# Improving a Minibinder Against a Stage 0 Sporulation Protein A Homolog

The target was the Stage 0 sporulation protein A homolog from Eubacterium sp.; the sequence shown may be only one of its domains.

Target sequence: MASILIIEDELSIAELERDYLEIAGYEVTVASTGAQAMEFVSNKNYDLYIIDIMLPDMDGIDICRNIRRTTDRPIMMISAKDSEGDKIRSFNVGADDYMTKPFSPSEMVARVKVKIERYSALKLRQTVDYDTLQYKNIRLDLDHRRVYVDDTEKELTVMEYSLLAFLLEHKGVVYSKEELYNIVWKGDATEDSTTTVAVHIKKLREKIEKNPSKPTIIETIWGVGYRIGEA

Starting binder sequence: SDDDEEADEEIEALREQLFAAMDRIEEALDNGEEPDEGDIDRARDLFRQLMAAIRKRPDYKEILERFENAEIFARLLALILRFRRR

Computed backbone of the complex, before any changes:
Amino acid sequence: MASILIIEDELSIAELERDYLEIAGYEVTVASTGAQAMEFVSNKNYDLYIIDIMLPDMDGIDICRNIRRTTDRPIMMISAKDSEGDKIRSFNVGADDYMTKPFSPSEMVARVKVKIERYSALKLRQTVDYDTLQYKNIRLDLDHRRVYVDDTEKELTVMEYSLLAFLLEHKGVVYSKEELYNIVWKGDATEDSTTTVAVHIKKLREKIEKNPSKPTIIETIWGVGYRIGEA
Amino acid sequence: SDDDEEADEEIEALREQLFAAMDRIEEALDNGEEPDEGDIDRARDLFRQLMAAIRKRPDYKEILERFENAEIFARLLALILRFRRR
Repeated sequence: MASILIIEDELSIAELERDYLEIAGYEVTVASTGAQAMEFVSNKNYDLYIIDIMLPDMDGIDICRNIRRTTDRPIMMISAKDSEGDKIRSFNVGADDYMTKPFSPSEMVARVKVKIERYSALKLRQTVDYDTLQYKNIRLDLDHRRVYVDDTEKELTVMEYSLLAFLLEHKGVVYSKEELYNIVWKGDATEDSTTTVAVHIKKLREKIEKNPSKPTIIETIWGVGYRIGEA
Repeated sequence: SDDDEEADEEIEALREQLFAAMDRIEEALDNGEEPDEGDIDRARDLFRQLMAAIRKRPDYKEILERFENAEIFARLLALILRFRRR
């Protein structure tokens, strides 16, 4: 049974979220403060984290940053505001997804399911012998989920690795933000999908490009999408 | 059967009570008034009771889909957010 930590100070909201996730078959723990959340995280690894940005004692984005330092598990942010700035900050500190309140319970459960299943699939793939992928100075060891830039290992989140691996597996093909979201995050692109993909591309470039502002590995095909390698 | 009819009546009664509680909360907020704290707690309790009653049904997935299409969860969450705002 997969375990989820909800970090939300409004008990009625947290209990609603818990009820839907428990019906879907998840074990759910609720932390009502940032301090409680950090205590729970130090004592247990959860399969997914749901973090409200607005907490009484800490900024939820700072909690996301702190949790990401200790885990590569999926992190979903939830906010009462549809703020582009908060979305970008969340993804910059390692969030994998962002939702605004109010939200559909089915959408919340579906996003949770996809994130957990993707993580499990990537870990299973790491235990099976697969070929390495290479392009220019980038080498991906698919067997061990490791990325090397000029023979130096780089740490990627699950979604950063998944996005890079997909583009490397399909060199020369241009993918739109919506297509990448559907393939890499799951099959339900929404208005939020373009921000999610764009921030992850930016974070990848910061980690793998010699000059992220003039990328030569992950190219933008203006008005169309992203590509690794030549057509 | 009598058990099936009682379960249907329980779910419908809980739904009606939940809607009534949400209507009172919404009316107070729309009028710029403080909603009764008891109405918020009651709505949350009714939702939990409703979910528990639905879980007992063999057709619970169809019932959940219908309630989500009627935006019961989203409405409750939106009203709690309006009340929670300082």

Every structure and every binding effect described here was computed, and none was measured in a laboratory.

1. The first reference was the starting design, and the first variant carried one substitution, L81T, on the binder's helix 4. The starting design had no reliably predicted placement on the target, so the contacts of L81 were unknown. L81T was predicted to be neutral for binding, and the reference stayed as it was. In the model, T81 only grazed the target's I13, A80 and K101. A small, partly polar side chain probably had little to offer there.

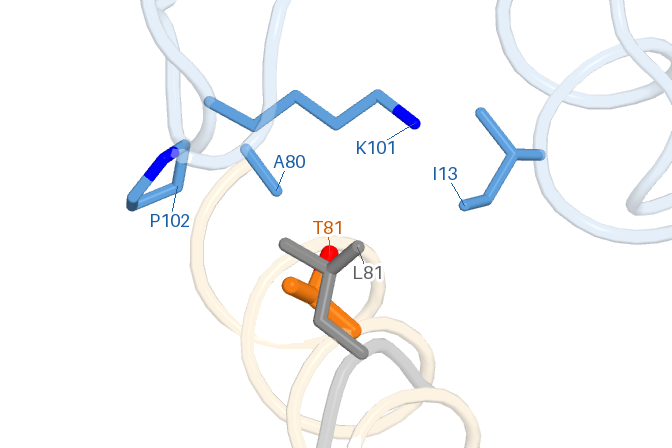
Close-up of L81T, with the old side chain in gray, the new one in orange, and the target's I13, A80, K101 and P102 in blue. These views use one predicted model apiece and draw its polar contacts as dashes; the text counts only contacts that most of the models share.

2. The next variant paired E68D, on helix 3, with R84K, in the loop near the binder's C-terminus. The old contacts of both residues were again unknown. The sequence containing E68D and R84K was predicted to bind the target with unchanged tightness, so neither substitution was kept. D68 made no lasting contact with the target. K84 formed salt bridges with the target's D9 and E10 and also packed against E10, as expected of a basic residue beside acidic ones.

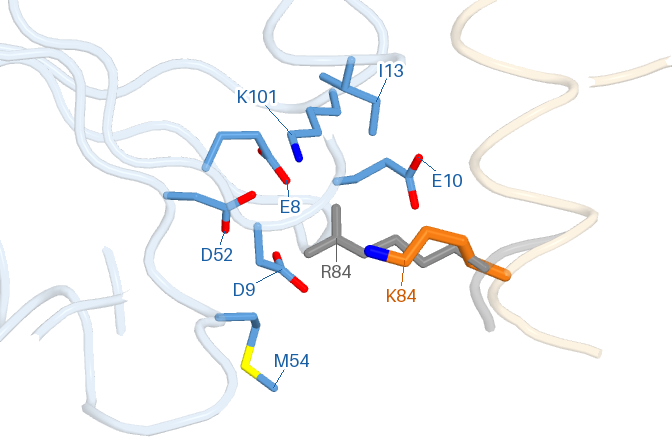
Close-up of R84K, with the target's E8, D9, E10, I13, D52, M54 and K101.

3. L77M changed one helix 4 residue, still against the starting design, so what L77 had touched could not be said. Provided L77M was present, the binder's hold on the target was predicted to tighten, and L77M became part of the reference. M77 packed against the target's I13, K101, P102 and F103. Methionine is long, flexible and nonpolar, which probably suited this largely nonpolar patch.

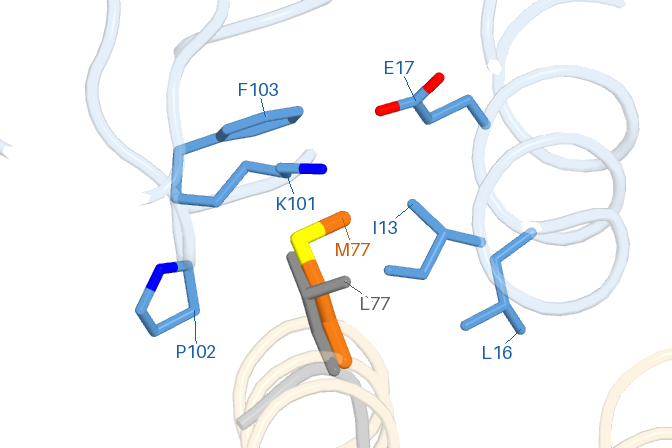
Close-up of L77M, with the target's I13, L16, E17, K101, P102 and F103.

4. R84Y returned to the C-terminal loop. In the reference, R84 formed salt bridges with the target's D9 and E10 and packed against E10. Our model suggested that R84Y did not affect recognition of the target, and the reference was unchanged. Y84 kept the packing on E10 but lost both salt bridges, while the binder's F47 newly packed on the target's Y20. That new aromatic contact may have offset the lost charge pairing.

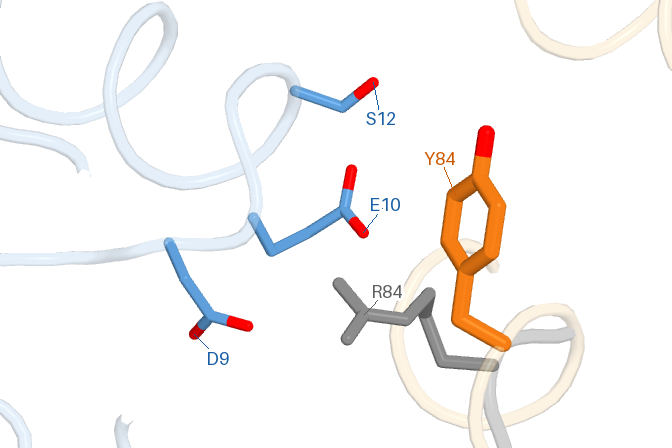
Close-up of R84Y, with the target's D9, E10 and S12.

5. This variant combined R44L on helix 2 with A70Y on helix 3. R44 had packed on the target's E15 and L16 and formed salt bridges with E15 and D19, though it also sat close to the like-charged R18. A70 had packed on P105. The R44L and A70Y variant was annotated as affinity-lowering by prediction, and it was set aside. L44 packed only on S12, whereas Y70 kept P105 and added S106. The likelier cause was the loss of positive charge at 44 beside acidic residues, but the two substitutions were not separated.

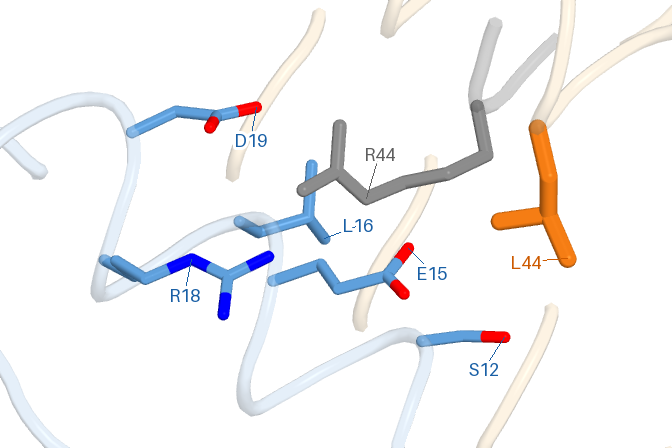
Close-up of R44L, with the target's S12, E15, L16, R18 and D19.

6. R44K was then joined by Y60A on helix 3. R44 had the contacts just described, and Y60 had packed on the target's I23. R44K and Y60A within the binding region of the binder were predicted to favor binding to the target, and both were carried forward. K44 touched E10 and S12 only lightly, and A60 barely reached I23. Elsewhere, M51 packed on D19, R55 gained a salt bridge with D19, and E68 gained a hydrogen bond to Y20, while L76 and I80 lost packing on the target. Lysine kept the positive charge while moving away from R18, which may have helped, but the mixed contacts do not settle the matter.

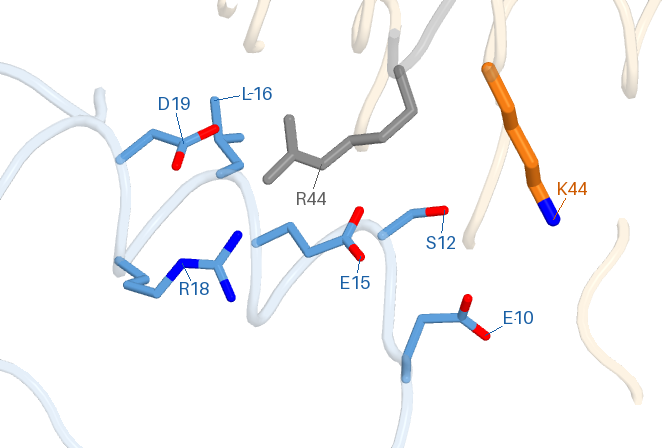
Close-up of R44K, with the target's E10, S12, E15, L16, R18 and D19.

7. R48V replaced a helix 2 arginine that had formed a salt bridge with the target's E15. R48V was predicted to be unfavorable for binding, and R48 stayed in the reference. V48 made no lasting contact with the target. The probable reason is that valine gave up the charge pairing and was too short to win any packing in exchange.

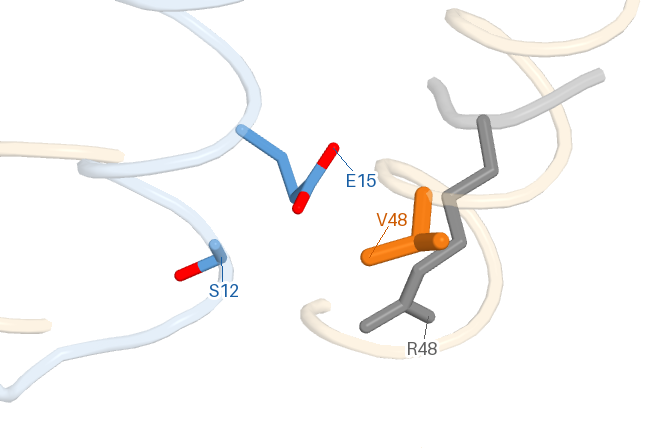
Close-up of R48V, with the target's S12 and E15.

8. R48I came together with L76F on helix 4. R48 still had its salt bridge with E15, and L76 had no lasting contact with the target. The sequence containing R48I and L76F was predicted to bind the target much more tightly, and both substitutions entered the reference. I48 packed on L11 and S12, and F76 packed on S12. Elsewhere, K44 now packed on E10, M51 exchanged D19 for L16, and R84 exchanged its salt bridge with E10 for one with D52. Extra nonpolar surface probably contributed, since isoleucine is larger than valine, though the shares of I48 and F76 remain unknown.

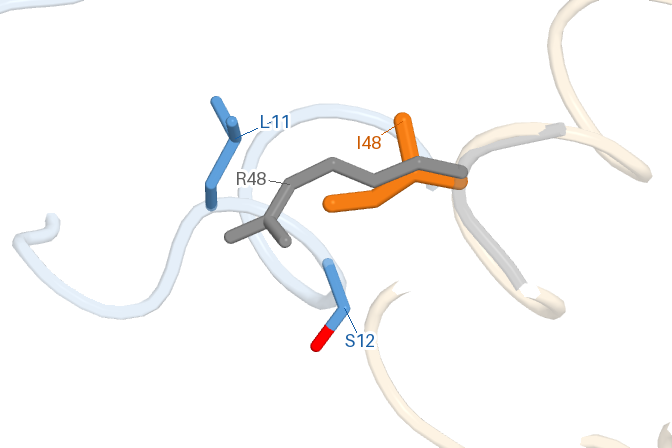
Close-up of R48I, with the old binder laid onto the new pose and the target's L11 and S12 drawn.

9. L64W and E68V fell close together on helix 3. L64 had packed on the target's Y20 and formed a hydrogen bond to it through its own backbone. E68 had formed hydrogen bonds to Y20, S104 and S106, including the backbone of S106, and had packed on P105 and S106. Provided L64W and E68V were present, the binder's hold on the target was predicted to loosen greatly, and the reference stood. The variant no longer had a dependable predicted placement, so its contacts cannot be described. Valine cannot form the side-chain hydrogen bonds of glutamate, a plausible cause, but tryptophan's bulk may also have mattered.

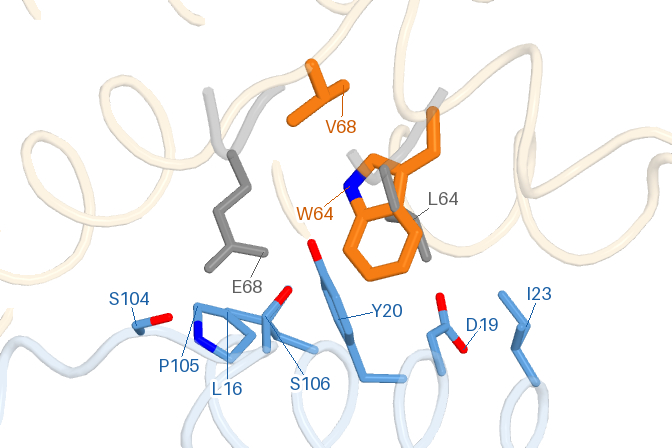
Close-up of E68V and L64W, with the variant laid onto the earlier design's pose and the target's L16, D19, Y20, I23, S104, P105 and S106 drawn.

10. K44V was combined with R84K. K44 had packed on the target's E10 and formed a salt bridge with it. R84 had salt bridges with E8, D9 and D52, and a hydrogen bond to the backbone of M54, on which it also packed. Our model suggested that K44V and R84K together strongly hindered recognition of the target, and neither was kept. V44 only brushed E10 and S12. K84 held all three salt bridges but lost M54. The missing charge opposite E10 is the likelier cause, though this variant alone could not prove it.

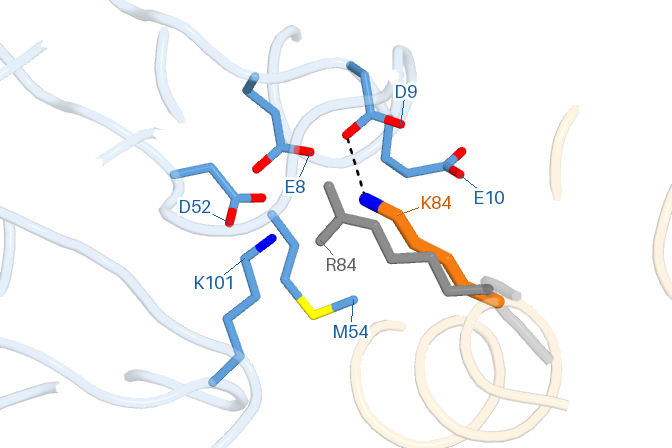
Close-up of R84K, with the target's E8, D9, E10, D52, M54 and K101.

11. R85L altered the loop residue next to R84. R85 had packed on the target's M54 while lying near the like-charged K81. The R85L variant was annotated as affinity-preserving by prediction, and the reference did not change. L85 kept M54 and added A80, while neighboring R84 lost its salt bridges with E8 and D52. Better nonpolar packing and relief from K81 may have balanced those losses.

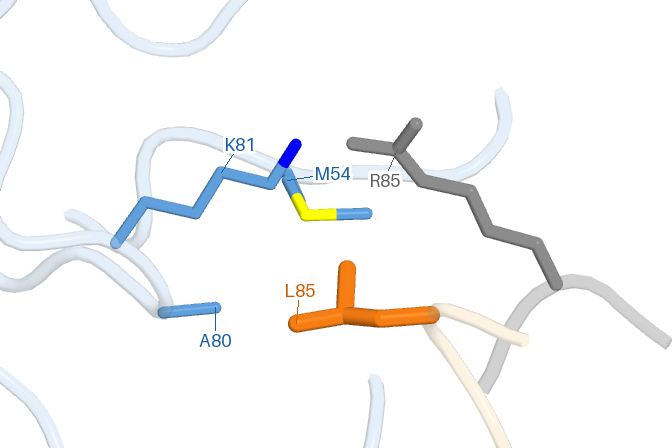
Close-up of R85L, with the old binder laid onto the new pose and the target's M54, A80 and K81 drawn.

12. E68D and R84K were tried again, now in the improved reference, where E68 and R84 had the rich contacts given above. E68D and R84K within the binding region of the binder were predicted to disfavor binding to the target strongly, and both were dropped. D68 kept hydrogen bonds to S104 and S106 but lost Y20 and P105. K84 kept only its salt bridge with D9. Contacts also shifted at several other positions. Aspartate's shorter side chain may explain the loss at 68, but the pair was not separated.

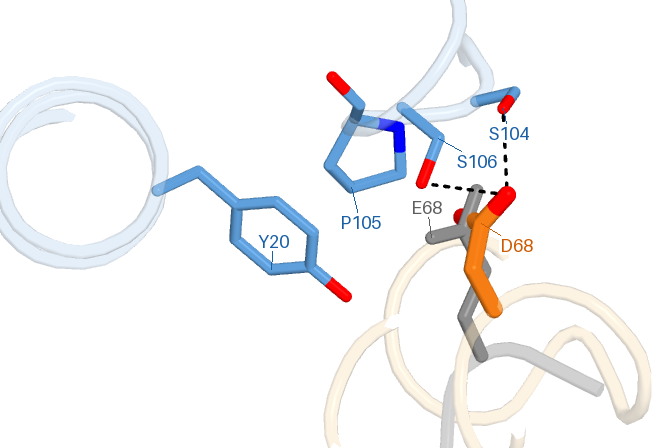
Close-up of E68D, with the target's Y20, S104, P105 and S106.

13. K44Q was paired with F76M. K44 had its packing and salt bridge with E10, and F76 packed on S12. K44Q and F76M together were predicted to be highly unfavorable for binding, so the reference stood. Q44 lightly touched E10 and S12, and M76 had no lasting contact. Glutamine is polar but uncharged, so it could not replace the salt bridge; the loss of the aromatic ring at 76 may have added to the harm.

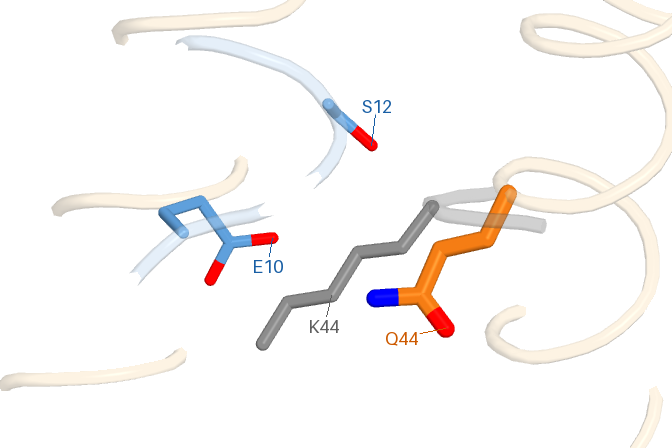
Close-up of K44Q, with the target's E10 and S12.

14. I48Y was a single substitution at a position where I48 packed on the target's L11 and S12. The sequence containing I48Y was predicted to bind the target much more loosely, and I48 was retained. Y48 nevertheless packed on L11, S12 and E15, and its side chain formed a hydrogen bond to the backbone of S12. The contacts therefore do not explain the result; tyrosine's greater bulk may have fitted poorly.

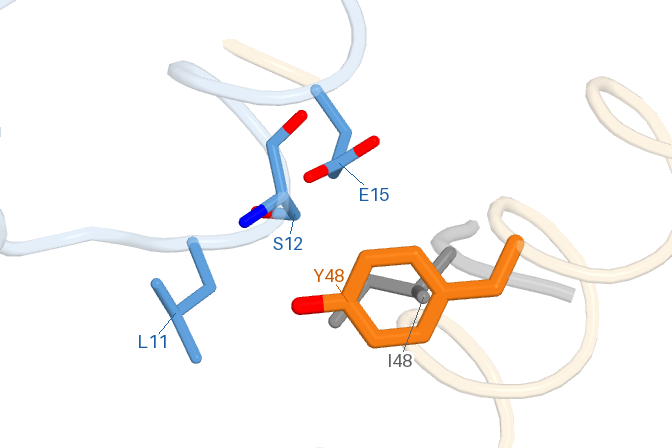
Close-up of I48Y, with the target's L11, S12 and E15.

15. F47T and M51Y changed two helix 2 residues. F47 had packed on the target's S12 and L16, and M51 on L16. Provided F47T and M51Y were present, the binder's hold on the target was predicted to loosen greatly, and neither was adopted. T47 kept only L16, while Y51 packed on L16 and Y20. E68 lost its hydrogen bonds to Y20 and S104 and its packing on P105. Threonine's smaller nonpolar surface is one possible cause, but the two effects cannot be divided.

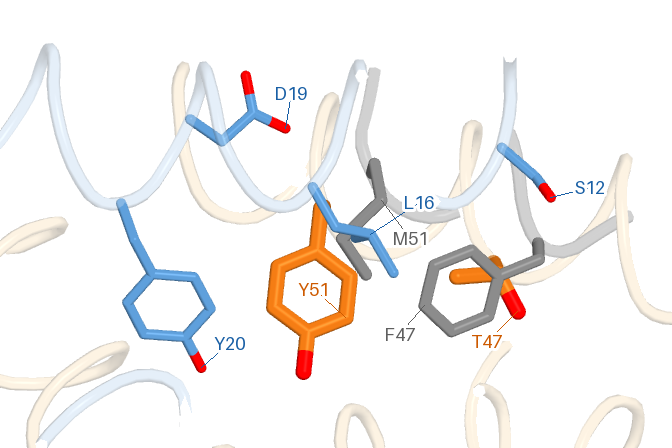
Close-up of M51Y and F47T, with the target's S12, L16, D19 and Y20.

16. L81G removed the side chain of a helix 4 residue that had packed on the target's K101. Our model suggested that L81G did not affect recognition of the target, and L81 remained. G81 had no lasting contact, while F76 gained packing on I13. The packing on K101 was probably worth little, or the new contact made up for it.

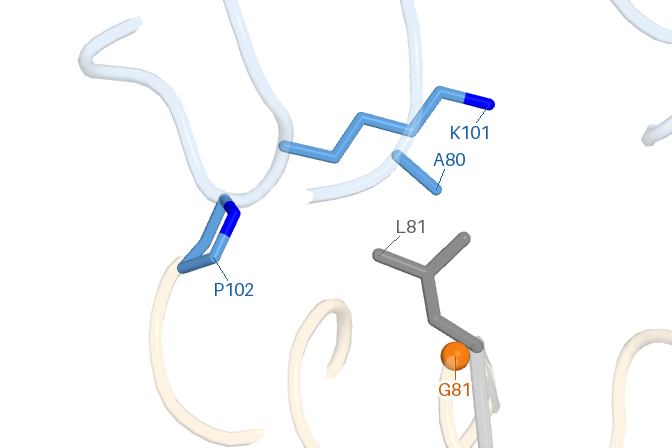
Close-up of L81G, with the target's A80, K101 and P102.

17. L64M was combined with R84K. L64 had its packing on Y20 and its backbone hydrogen bond to that residue, and R84 had its salt bridges and its contacts with M54. The L64M and R84K variant was annotated as affinity-preserving by prediction, and the reference was left alone. M64 kept both contacts with Y20 and added packing on D19 and I23. K84 kept D9, D52 and the backbone of M54 but lost E8. Methionine's flexible, nonpolar side chain probably replaced leucine easily.

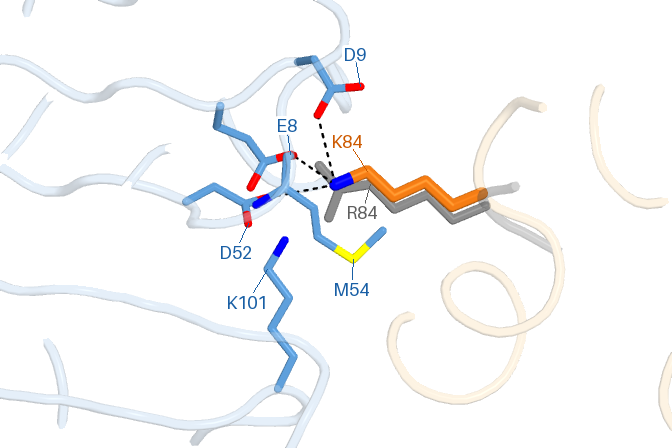
Close-up of R84K, with the target's E8, D9, D52, M54 and K101.

The last reference was the best design overall. It carried R44K, R48I, Y60A, L76F and L77M, and was predicted to bind far better than the starting design.

Final binder sequence: SDDDEEADEEIEALREQLFAAMDRIEEALDNGEEPDEGDIDRAKDLFIQLMAAIRKRPDAKEILERFENAEIFARFMALILRFRRR

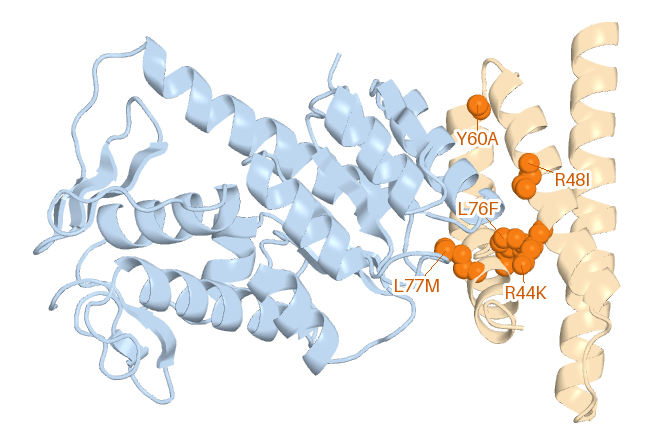
The whole final complex, with the target in pale blue, the binder in pale orange, and the side chains that differ from the start as orange spheres.

What this target wants from a binder

The predictions favored a nonpolar core with charged and polar contacts around it. On helix 2, position 48 suited isoleucine, which packed on the target's L11 and S12; valine and tyrosine each fared worse when tested alone. F47 and M51 packed on L16, and changing both was costly. On helix 4, M77 packed on I13, P102 and F103, and L77M was the one gain traced to a single substitution. F76 arrived with I48 and was lost alongside K44, so its own value is likely but unproven.

Position 44 appeared to need a positive charge facing E10: leucine, valine and glutamine all accompanied losses, though always with a second substitution. On helix 3, E68 met Y20, S104, P105 and S106. In the improved design, both variants that changed it did much worse, again in company. Position 64 accepted methionine, while tryptophan appeared only in a failed pair. R55 formed salt bridges with E15 and D19, but was never varied.

The edges were more forgiving. L81 could be threonine or glycine, and R85 could be leucine, with no predicted change. R84 faced the acidic E8, D9 and D52, yet tolerated tyrosine in an early reference and lysine in some pairs. The predictions therefore advise against removing the charge at 44, shortening or neutralizing E68, or placing a bulky aromatic at 48, with the doubts about paired substitutions kept in mind.